# Mutations in a minibinder against a ferritin-like diiron domain-containing protein

The target is a ferritin-like diiron domain-containing protein.

Target sequence: MDVQRAITGLNQCLAIEYATMIQYLQNSFLIQGLEREYLAGLFRDRAKGEMGHAERLGDKIVALGGIPTIEPALIAQSLEVAEMLGQGLAAEREALKALTTLLSEVGDDVPLRVFVEQLCLDTQEHIESFEKLLAQKRLIIATKEVRLKQVA

Starting binder sequence: SSPRELARKSLKAMRRISRATKTQRFTLKQIDSLEILALLVVQGAEESGNEAVIREVRRLGDGALARLGEQREELLAA

The two are predicted to dock like this:
């Protein structure tokens, strides 16, 4: 394993985890409207999960002799729930890409590889949840467009 | 949240969404947000594993989505 490249890849992932943690927490503050408490809870639970990932990434970087970054990746913000979900999906996809690249850097370190693979699985589950939701939303729109064309 | 708490929160949320769609008028932007909210609440109920709650949340959600669709048609026709 090239330790310096692994530390660089881990820090890339840590920067994304910080950004995603802050983004979901910010979303939880900005939610308005009906059932804001439910939506805020969802985003806060996601933020807690990202904080847990960040803690483990930071500890691993130090164990390899690196210094954990304090610089988050790009943080998106919106006042619109639909946009918050699209931004969340984009952030999770960016995270999966960084984690996949990191897998190529961990080499024969089995415990580190297993750790990164678990993060990939968690991230993929989030992506699939967002994709299912957005697909269902598109079906709602498409069905209504057909009905509108039939009203004459 | 525990499965039991998630089931309880999901059912409560969908009941309130269902009632709001029967008693209130929304803008197009609000309708989009409420459709997304209803879909998220169904996902939460499904994650709870409580079959009776899942069935009821889906039933209420279908009704709410239908009423939101009707409001959308009225706004687009205006």
């Amino acid at each position: 394993m090239d330790v310096q490249r692994a530390i660089t890849g881990l820090n890339q992932c840590l920067a994304i985890e910080y950004a995603t943690m802050i983004q979901y927490l910010q979303n939880s503050f900005l939610i308005q409207g009906l059932e804001r408490e439910y939506l805020a809870g969802l985003f806060r639970d996601r933020a807690k999960g990202e904080m847990g990932h960040a803690e483990r990434l930071g500890d691993k970087i130090v164990a390899l002799g690196g210094i954990p970054t304090i610089e988050p990746a790009l943080i998106a913000q919106s006042l619109e729930v639909a946009e918050m979900l699209g931004q969340g999906l984009a952030a999770e996809r960016e995270a999966l890409k960084a984690l996949t690249t990191l897998l190529s850097e961990v080499g024969d370190d089995v415990p580190l590889r297993v750790f990164v693979e678990q993060l990939c699985l968690d991230t993929q589950e989030h992506i699939e949840s967002f994709e299912k939701l957005l697909a269902q939303k598109r079906l709602i729109i498409a069905t209504k467009e057909v009905r509108l064309k039939q009203v004459a | 949240s525990s499965p039991r708490e998630l089931a309880r929160k999901s059912l409560k949320a969908m009941r309130r969404i269902s009632r709001a769609t029967k008693t209130q008028r929304f803008t197009l932007k609000q309708i989009d947000s409420l459709e997304i909210l209803a879909l998220l609440v169904v996902q939460g109920a499904e994650e709870s594993g409580n079959e009776a709650v899942i069935r009821e949340v889906r039933r209420l959600g279908d009704g709410a989505l239908a009423r939101l669709g009707e409001q959308r048609e009225e706004l687009l026709a205006a």

All structures and changes in binding here come from computation, not from experiment.

1. What does V41→N, in the binder's second helix, do to the starting design? It is predicted to diminish binding greatly. V41 rests against the target's Y38, whereas asparagine finds no lasting partner, and the hydrogen bond from binder S10 to that tyrosine also disappears. A polar amide is probably a poor substitute for a hydrocarbon beside the aromatic ring. The starting design remains the incumbent, the best design so far and the basis for the next trial.

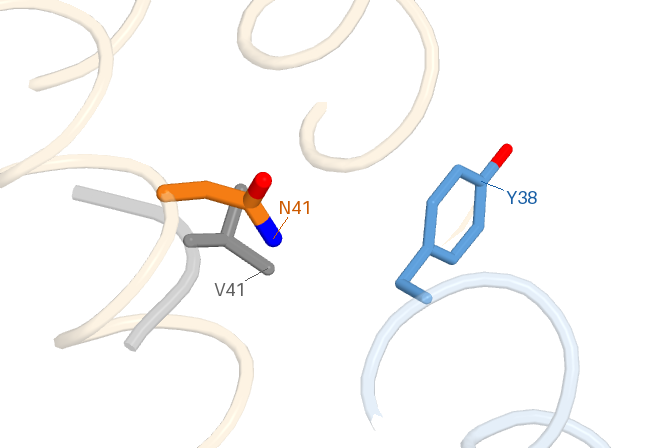
Binder mutation V41→N is shown beside target Y38, with the old side chain in gray, the new one in orange and the target residue in blue. In every panel, a dashed line is a polar contact in that particular model; some don't hold up in repeat predictions, and the text doesn't count them.

2. How does the binder fare with P3→R in its first helix together with V41→A? The calculation strongly disfavors the pair. Position 3 has no steady contact with the target as either residue, while A41 only grazes target Y38. Alanine is nonpolar but may be too short to replace valine, although this trial does not separate the two mutations.

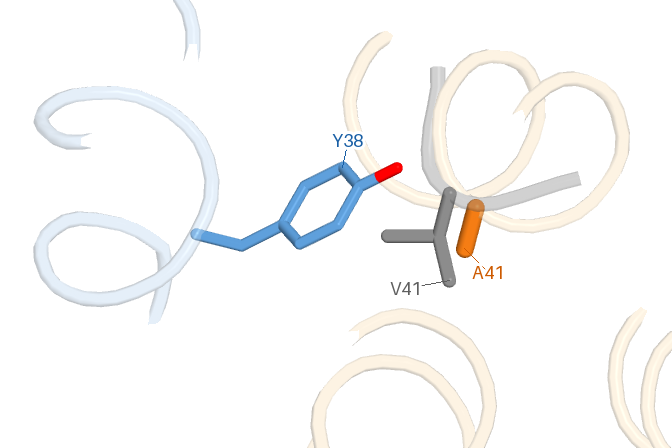
Binder mutation V41→A is shown with target Y38.

3. What follows from combining L40→A in the second helix with R72→S in the third? The modelled interface improves. Binder A40 still touches target L133, though it lacks the leucine's contact with target L42. Binder R72 sits near the target's K137 and K144, all positively charged, whereas serine is neutral and forms a hydrogen bond with K144. Relief of repulsion is a plausible explanation, but neither mutation is tested alone. Both are carried forward.

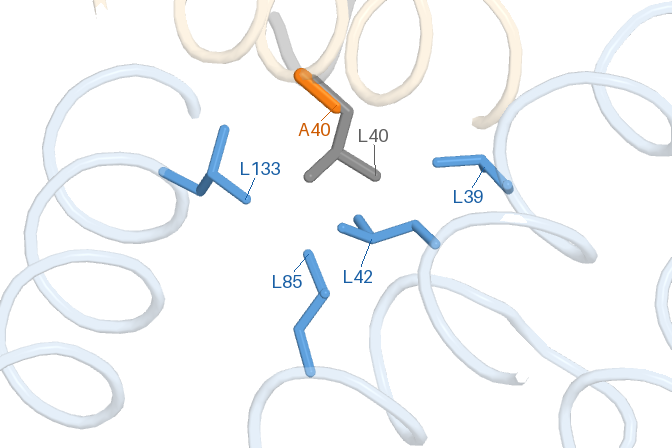
Binder mutation L40→A is shown among target L39, L42, L85 and L133.

4. What is the effect of K29→Y with I36→R, both in the second helix? Predicted binding diminishes sharply. In the incumbent, K29 forms a salt bridge with target E80, and I36 lies against target V81, A82 and K137. The variant cannot be placed reliably on the target, so its contacts are unknown. Tyrosine cannot keep the salt bridge, and arginine would bring positive charge to a largely nonpolar patch beside a lysine; either could contribute.

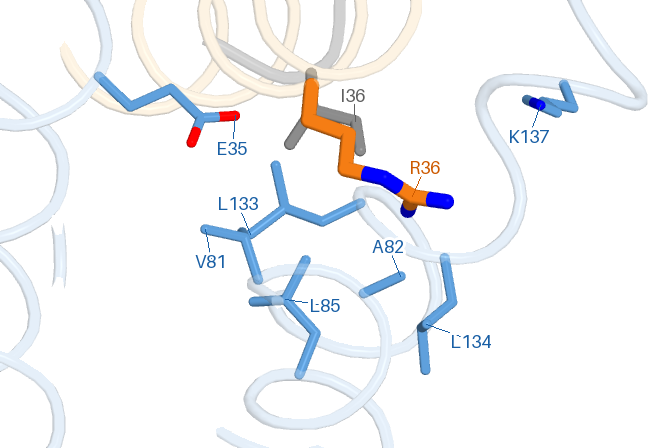
Binder mutation I36→R is shown with target residues including V81, A82 and K137.

5. And what if the only mutation is I36→Y? This is predicted to boost binding. Tyrosine retains the contacts with target V81, A82 and K137 and extends to L85 and L133. Its broad ring appears to cover this patch between target helices more fully than isoleucine does. Y36 joins the incumbent.

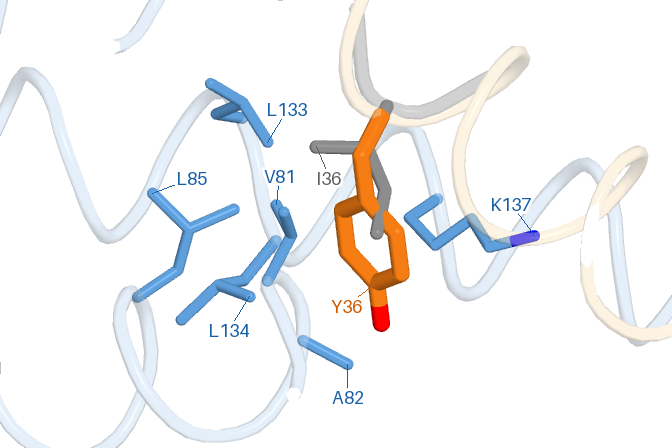
Binder mutation I36→Y is shown with target V81, A82, L85, L133, L134 and K137.

6. How does the interface respond to A45→F, farther along the second helix? In the model it deteriorates badly. A45 just brushes target Y38, and phenylalanine, despite its size, settles against no target residue. Binder S1 loses a hydrogen bond to target D45, and binder Y36 loses touch with target L133, while binder A40 and Q43 gain contacts. The added bulk may shift how the binder sits. The incumbent keeps its alanine.

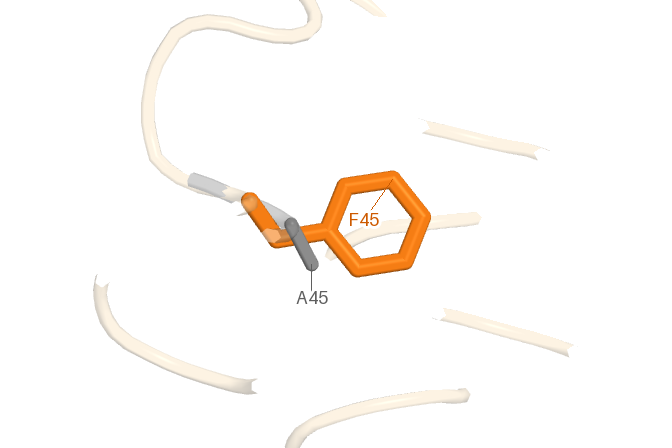
Binder mutation A45→F is shown, with no target residue near enough to be drawn.

7. How does Y36→L compare with the incumbent? It is disfavored by the calculation. Leucine reaches the same target residues as tyrosine, namely V81, A82, L85, L133 and K137, so the partners at this position do not explain the difference. Nearby, binder E35 no longer presses against target K137, while binder A40 picks up target L133. Y36 stays.

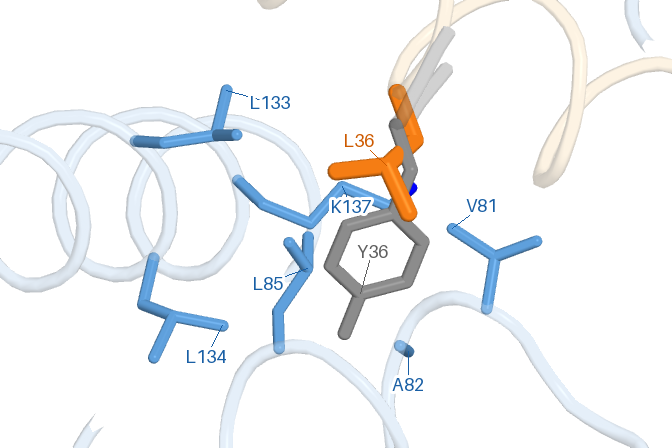
Binder mutation Y36→L is shown with target V81, A82, L85, L133, L134 and K137.

8. What does V41→I, which adds one carbon, do? Predicted binding stays about the same. Isoleucine leans on target Y38 as valine does, and no other contacts change. Both side chains are nonpolar and branch close to the backbone, which may be why either serves here. The incumbent retains V41.

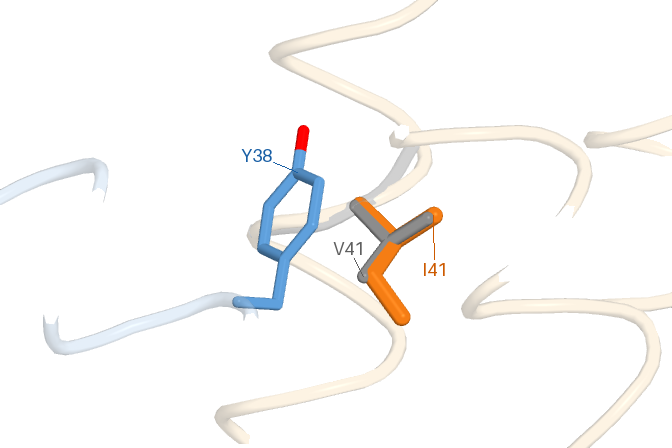
Binder mutation V41→I is shown next to target Y38.

9. What about an aromatic ring at that position, through V41→F? The modelled interface deteriorates severely. Phenylalanine still meets target Y38, but the hydrogen bonds from binder S1 to target D45 and from binder S10 to Y38 are lost. The ring may be too large to fit without disturbing the first helix. Taken with the earlier variants, this suggests that position 41 needs a nonpolar side chain of moderate size.

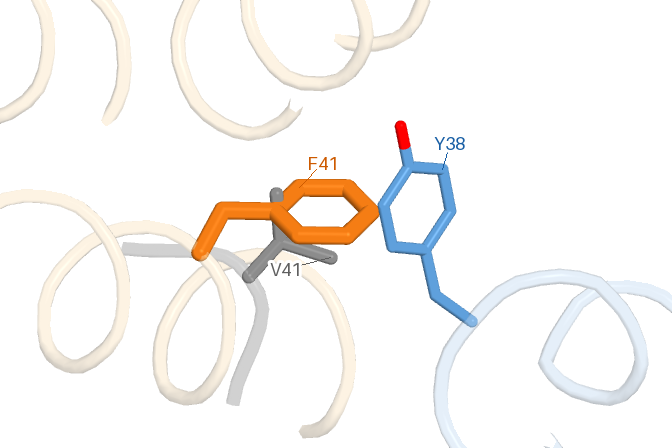
Binder mutation V41→F is shown next to target Y38.

10. What happens with S72→Q in the third helix? The calculation has no real preference. Glutamine, like serine, lies against target K144 and hydrogen-bonds to it, so a neutral polar side chain of either length seems to suit this lysine. Elsewhere, the bond from binder S10 to target Y38 drops out at no evident cost. S72 is retained.

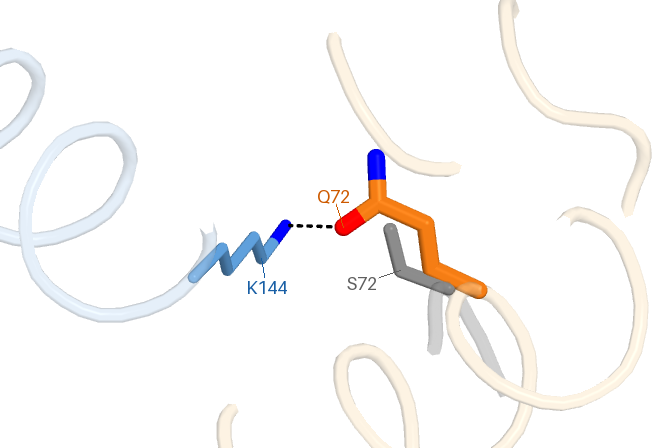
Binder mutation S72→Q is shown with target K144.

11. What comes of making L39→M and E46→K together in the binder's second helix? They are predicted to diminish binding. Methionine keeps the leucine's contacts with target Q136, K137 and I140. Binder E46, however, forms a salt bridge with target K132, and K46 has no steady partner. The charge reversal is the likelier cause, though a cost from methionine cannot be excluded. Neither mutation is kept.

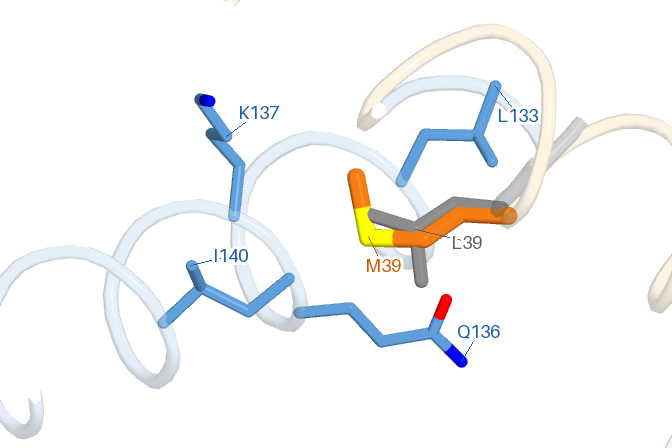
Binder mutation L39→M is shown with target L133, Q136, K137 and I140.

12. How does the design do with S10→R in the first helix and L76→Y in the third? The modelled interface is about as good as before. Arginine takes over serine's contact and hydrogen bond with target Y38, and tyrosine replaces leucine against target L148. Both larger side chains thus keep the same partners without finding new ones. The incumbent stands.

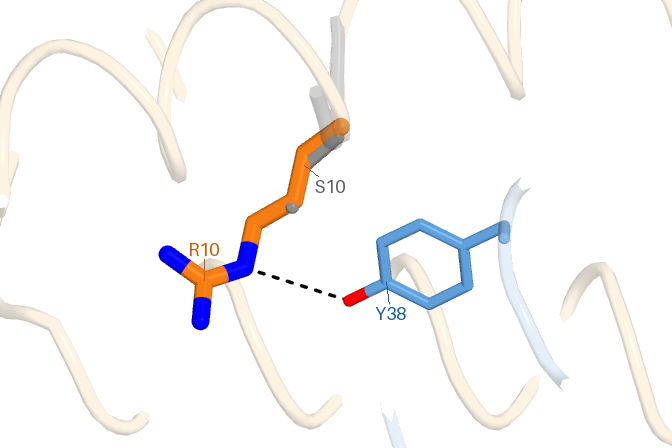
Binder mutation S10→R is shown with target Y38.

13. What does exchanging isomers in the first helix, I17→L, do? The calculation favors it. In the incumbent, I17 makes no steady contact with the target, and leucine only just reaches target L34. Binder S10 meanwhile loses its hydrogen bond to target Y38. The contacts do not account well for the gain; leucine's greater tendency to form helices, or its fit within the binder, might contribute. L17 is carried forward.

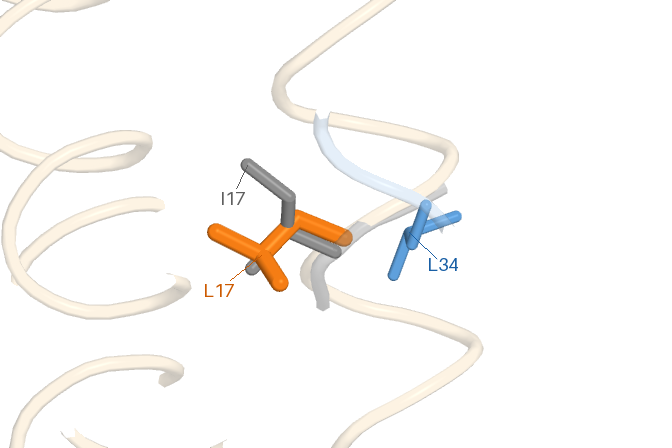
Binder mutation I17→L is shown near target L34.

14. With L17 now in the binder, how does Y36→L fare? Predicted binding is essentially unchanged. Leucine holds on to target V81, A82, L85 and K137 but not L133. The same mutation is disfavored in trial 7, where it keeps L133, so these contacts do not explain the contrast. Tyrosine's predicted edge over leucine may be modest or may depend on the rest of the binder. Y36 remains.

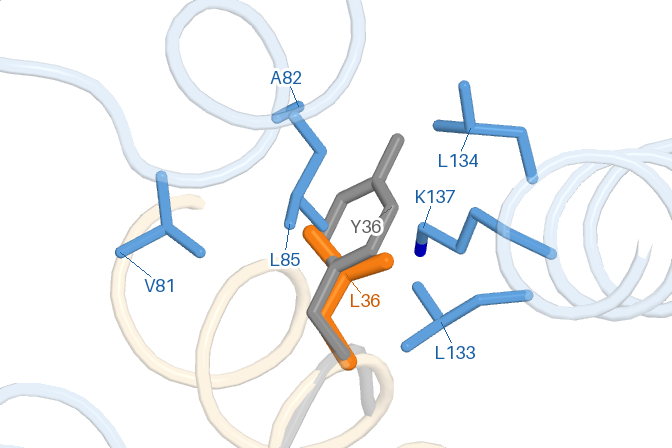
Binder mutation Y36→L is shown among target V81, A82, L85, L133, L134 and K137.

15. What results from A13→L in the binder's first helix plus L34→H in its second? A large drop in binding is predicted. Position 13 touches target Y38 as either residue. H34 keeps the contact with the target's own L34 and adds hydrogen bonding to target E35. However, binder K12 loses its salt bridge to target E37, and binder L37 parts from target L39. Crowding near Y38 or a polar ring in place of leucine could be responsible, and the trial cannot tell which. Both mutations are dropped.

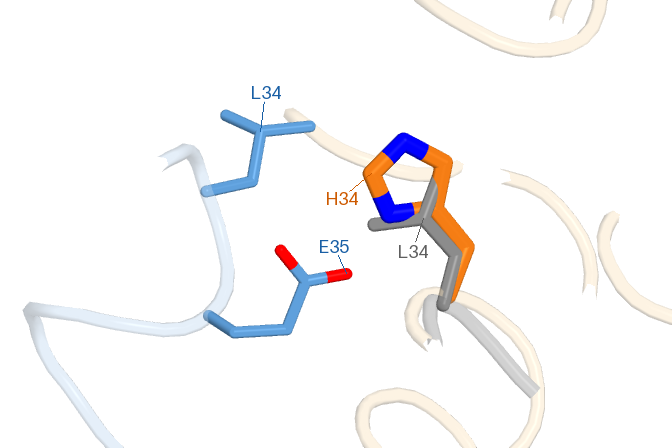
Binder mutation L34→H is shown with target L34 and E35.

16. What does a larger ring, Y36→W, do to the interface? In the model it neither improves nor deteriorates appreciably. Tryptophan keeps all of tyrosine's target partners and also reaches L134. The patch seems to have room for a bigger aromatic group, but the wider contact brings no clear advantage. The incumbent keeps Y36.

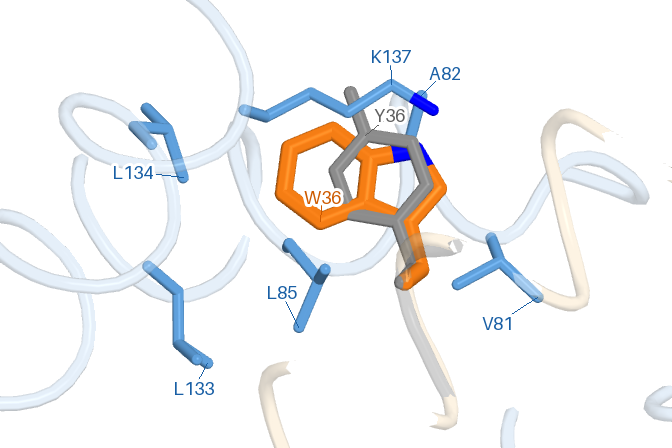
Binder mutation Y36→W is shown with target V81, A82, L85, L133, L134 and K137.

17. How does L39→N in the binder's second helix turn out? It is disfavored by the calculation. Leucine lies across target Q136, K137 and I140, while asparagine keeps only Q136. Binder Y36 also loses target L133, and binder L76 loses target L148. A polar amide probably matches I140 and the hydrocarbon stem of K137 less well than leucine, which is retained.

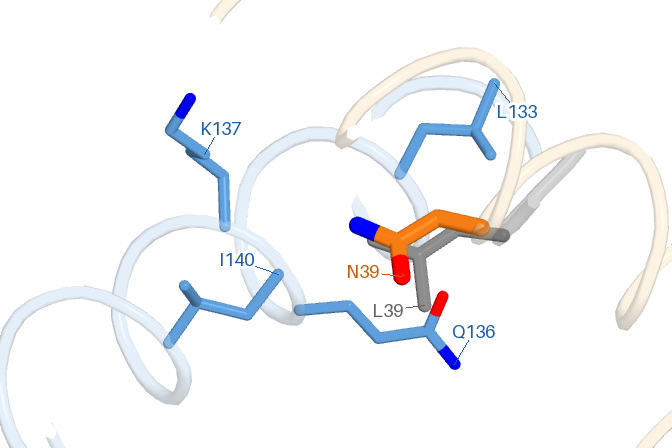
Binder mutation L39→N is shown with target L133, Q136, K137 and I140.

18. What happens when Y36→Q is paired with V41→T? The modelled interface deteriorates greatly. Glutamine stays against target V81, A82, L85 and K137 but misses L133, and threonine only skims target Y38. A new hydrogen bond from binder S33 to target E35 does not compensate. Both mutations make largely nonpolar contacts more polar, a likely source of the loss, though their shares are unknown. Neither is kept.

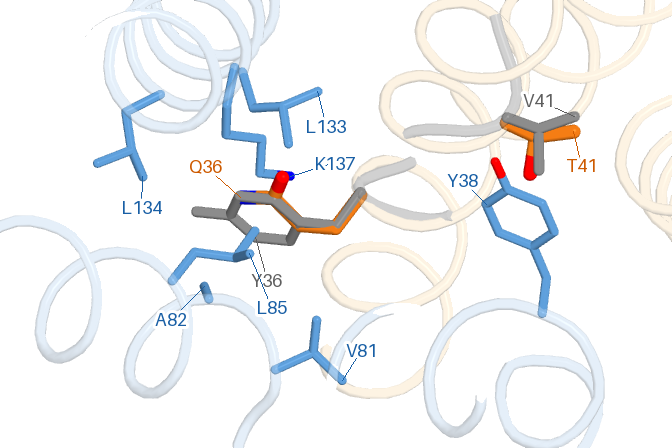
Binder mutations Y36→Q and V41→T are shown with target residues including Y38, V81, L85, L133 and K137.

The best design overall is the one from trial 13, which carries I17→L, I36→Y, L40→A and R72→S. It is predicted to bind far better than the starting design, and its interface is modelled with confidence.

Final binder sequence: SSPRELARKSLKAMRRLSRATKTQRFTLKQIDSLEYLALAVVQGAEESGNEAVIREVRRLGDGALARLGEQSEELLAA

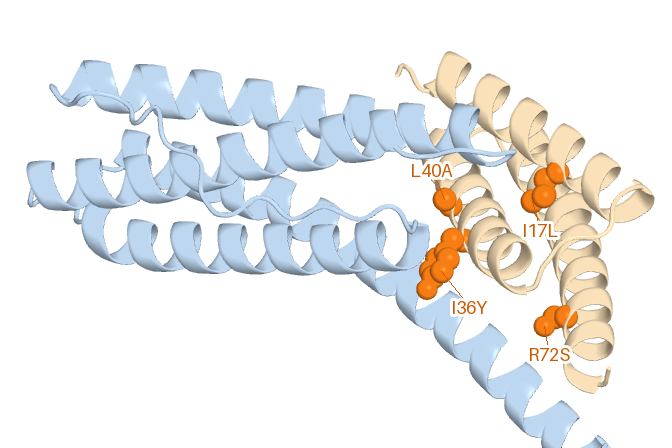
The final complex is shown with the target in pale blue, the binder in pale orange and the side chains that differ from the start as orange spheres.

The predictions favor a binder whose second helix carries most of the interface. Binder position 36 does best with a large hydrophobic side chain against target V81, A82, L85, L133 and K137: tyrosine and tryptophan do about equally well, and leucine matches tyrosine in only one of two settings. Position 41 is more selective, calling for valine or isoleucine against target Y38. Leucine is preferred to asparagine at position 39, beside target I140, and to isoleucine at position 17. The best design also keeps binder L34 against target L34 and binder L37 against target E35, Y38 and L39, with alanine at positions 13, 40 and 45.

Around this core, the favored design matches the target's charges. Binder D32 and E35 pair with target K137, binder E46 with target K132, and binder E73 with target R147. Binder K12 and R16 meet target E37, and binder K29 meets target E80. At position 72, neutral serine or glutamine suits target K144.

The predictions argue against asparagine at binder positions 39 and 41, and against phenylalanine at 41 and 45. They also caution against arginine or glutamine at 36, alanine or threonine at 41, leucine at 13 with histidine at 34, and breaking the salt bridges at 29 and 46, although that evidence comes only from paired mutations.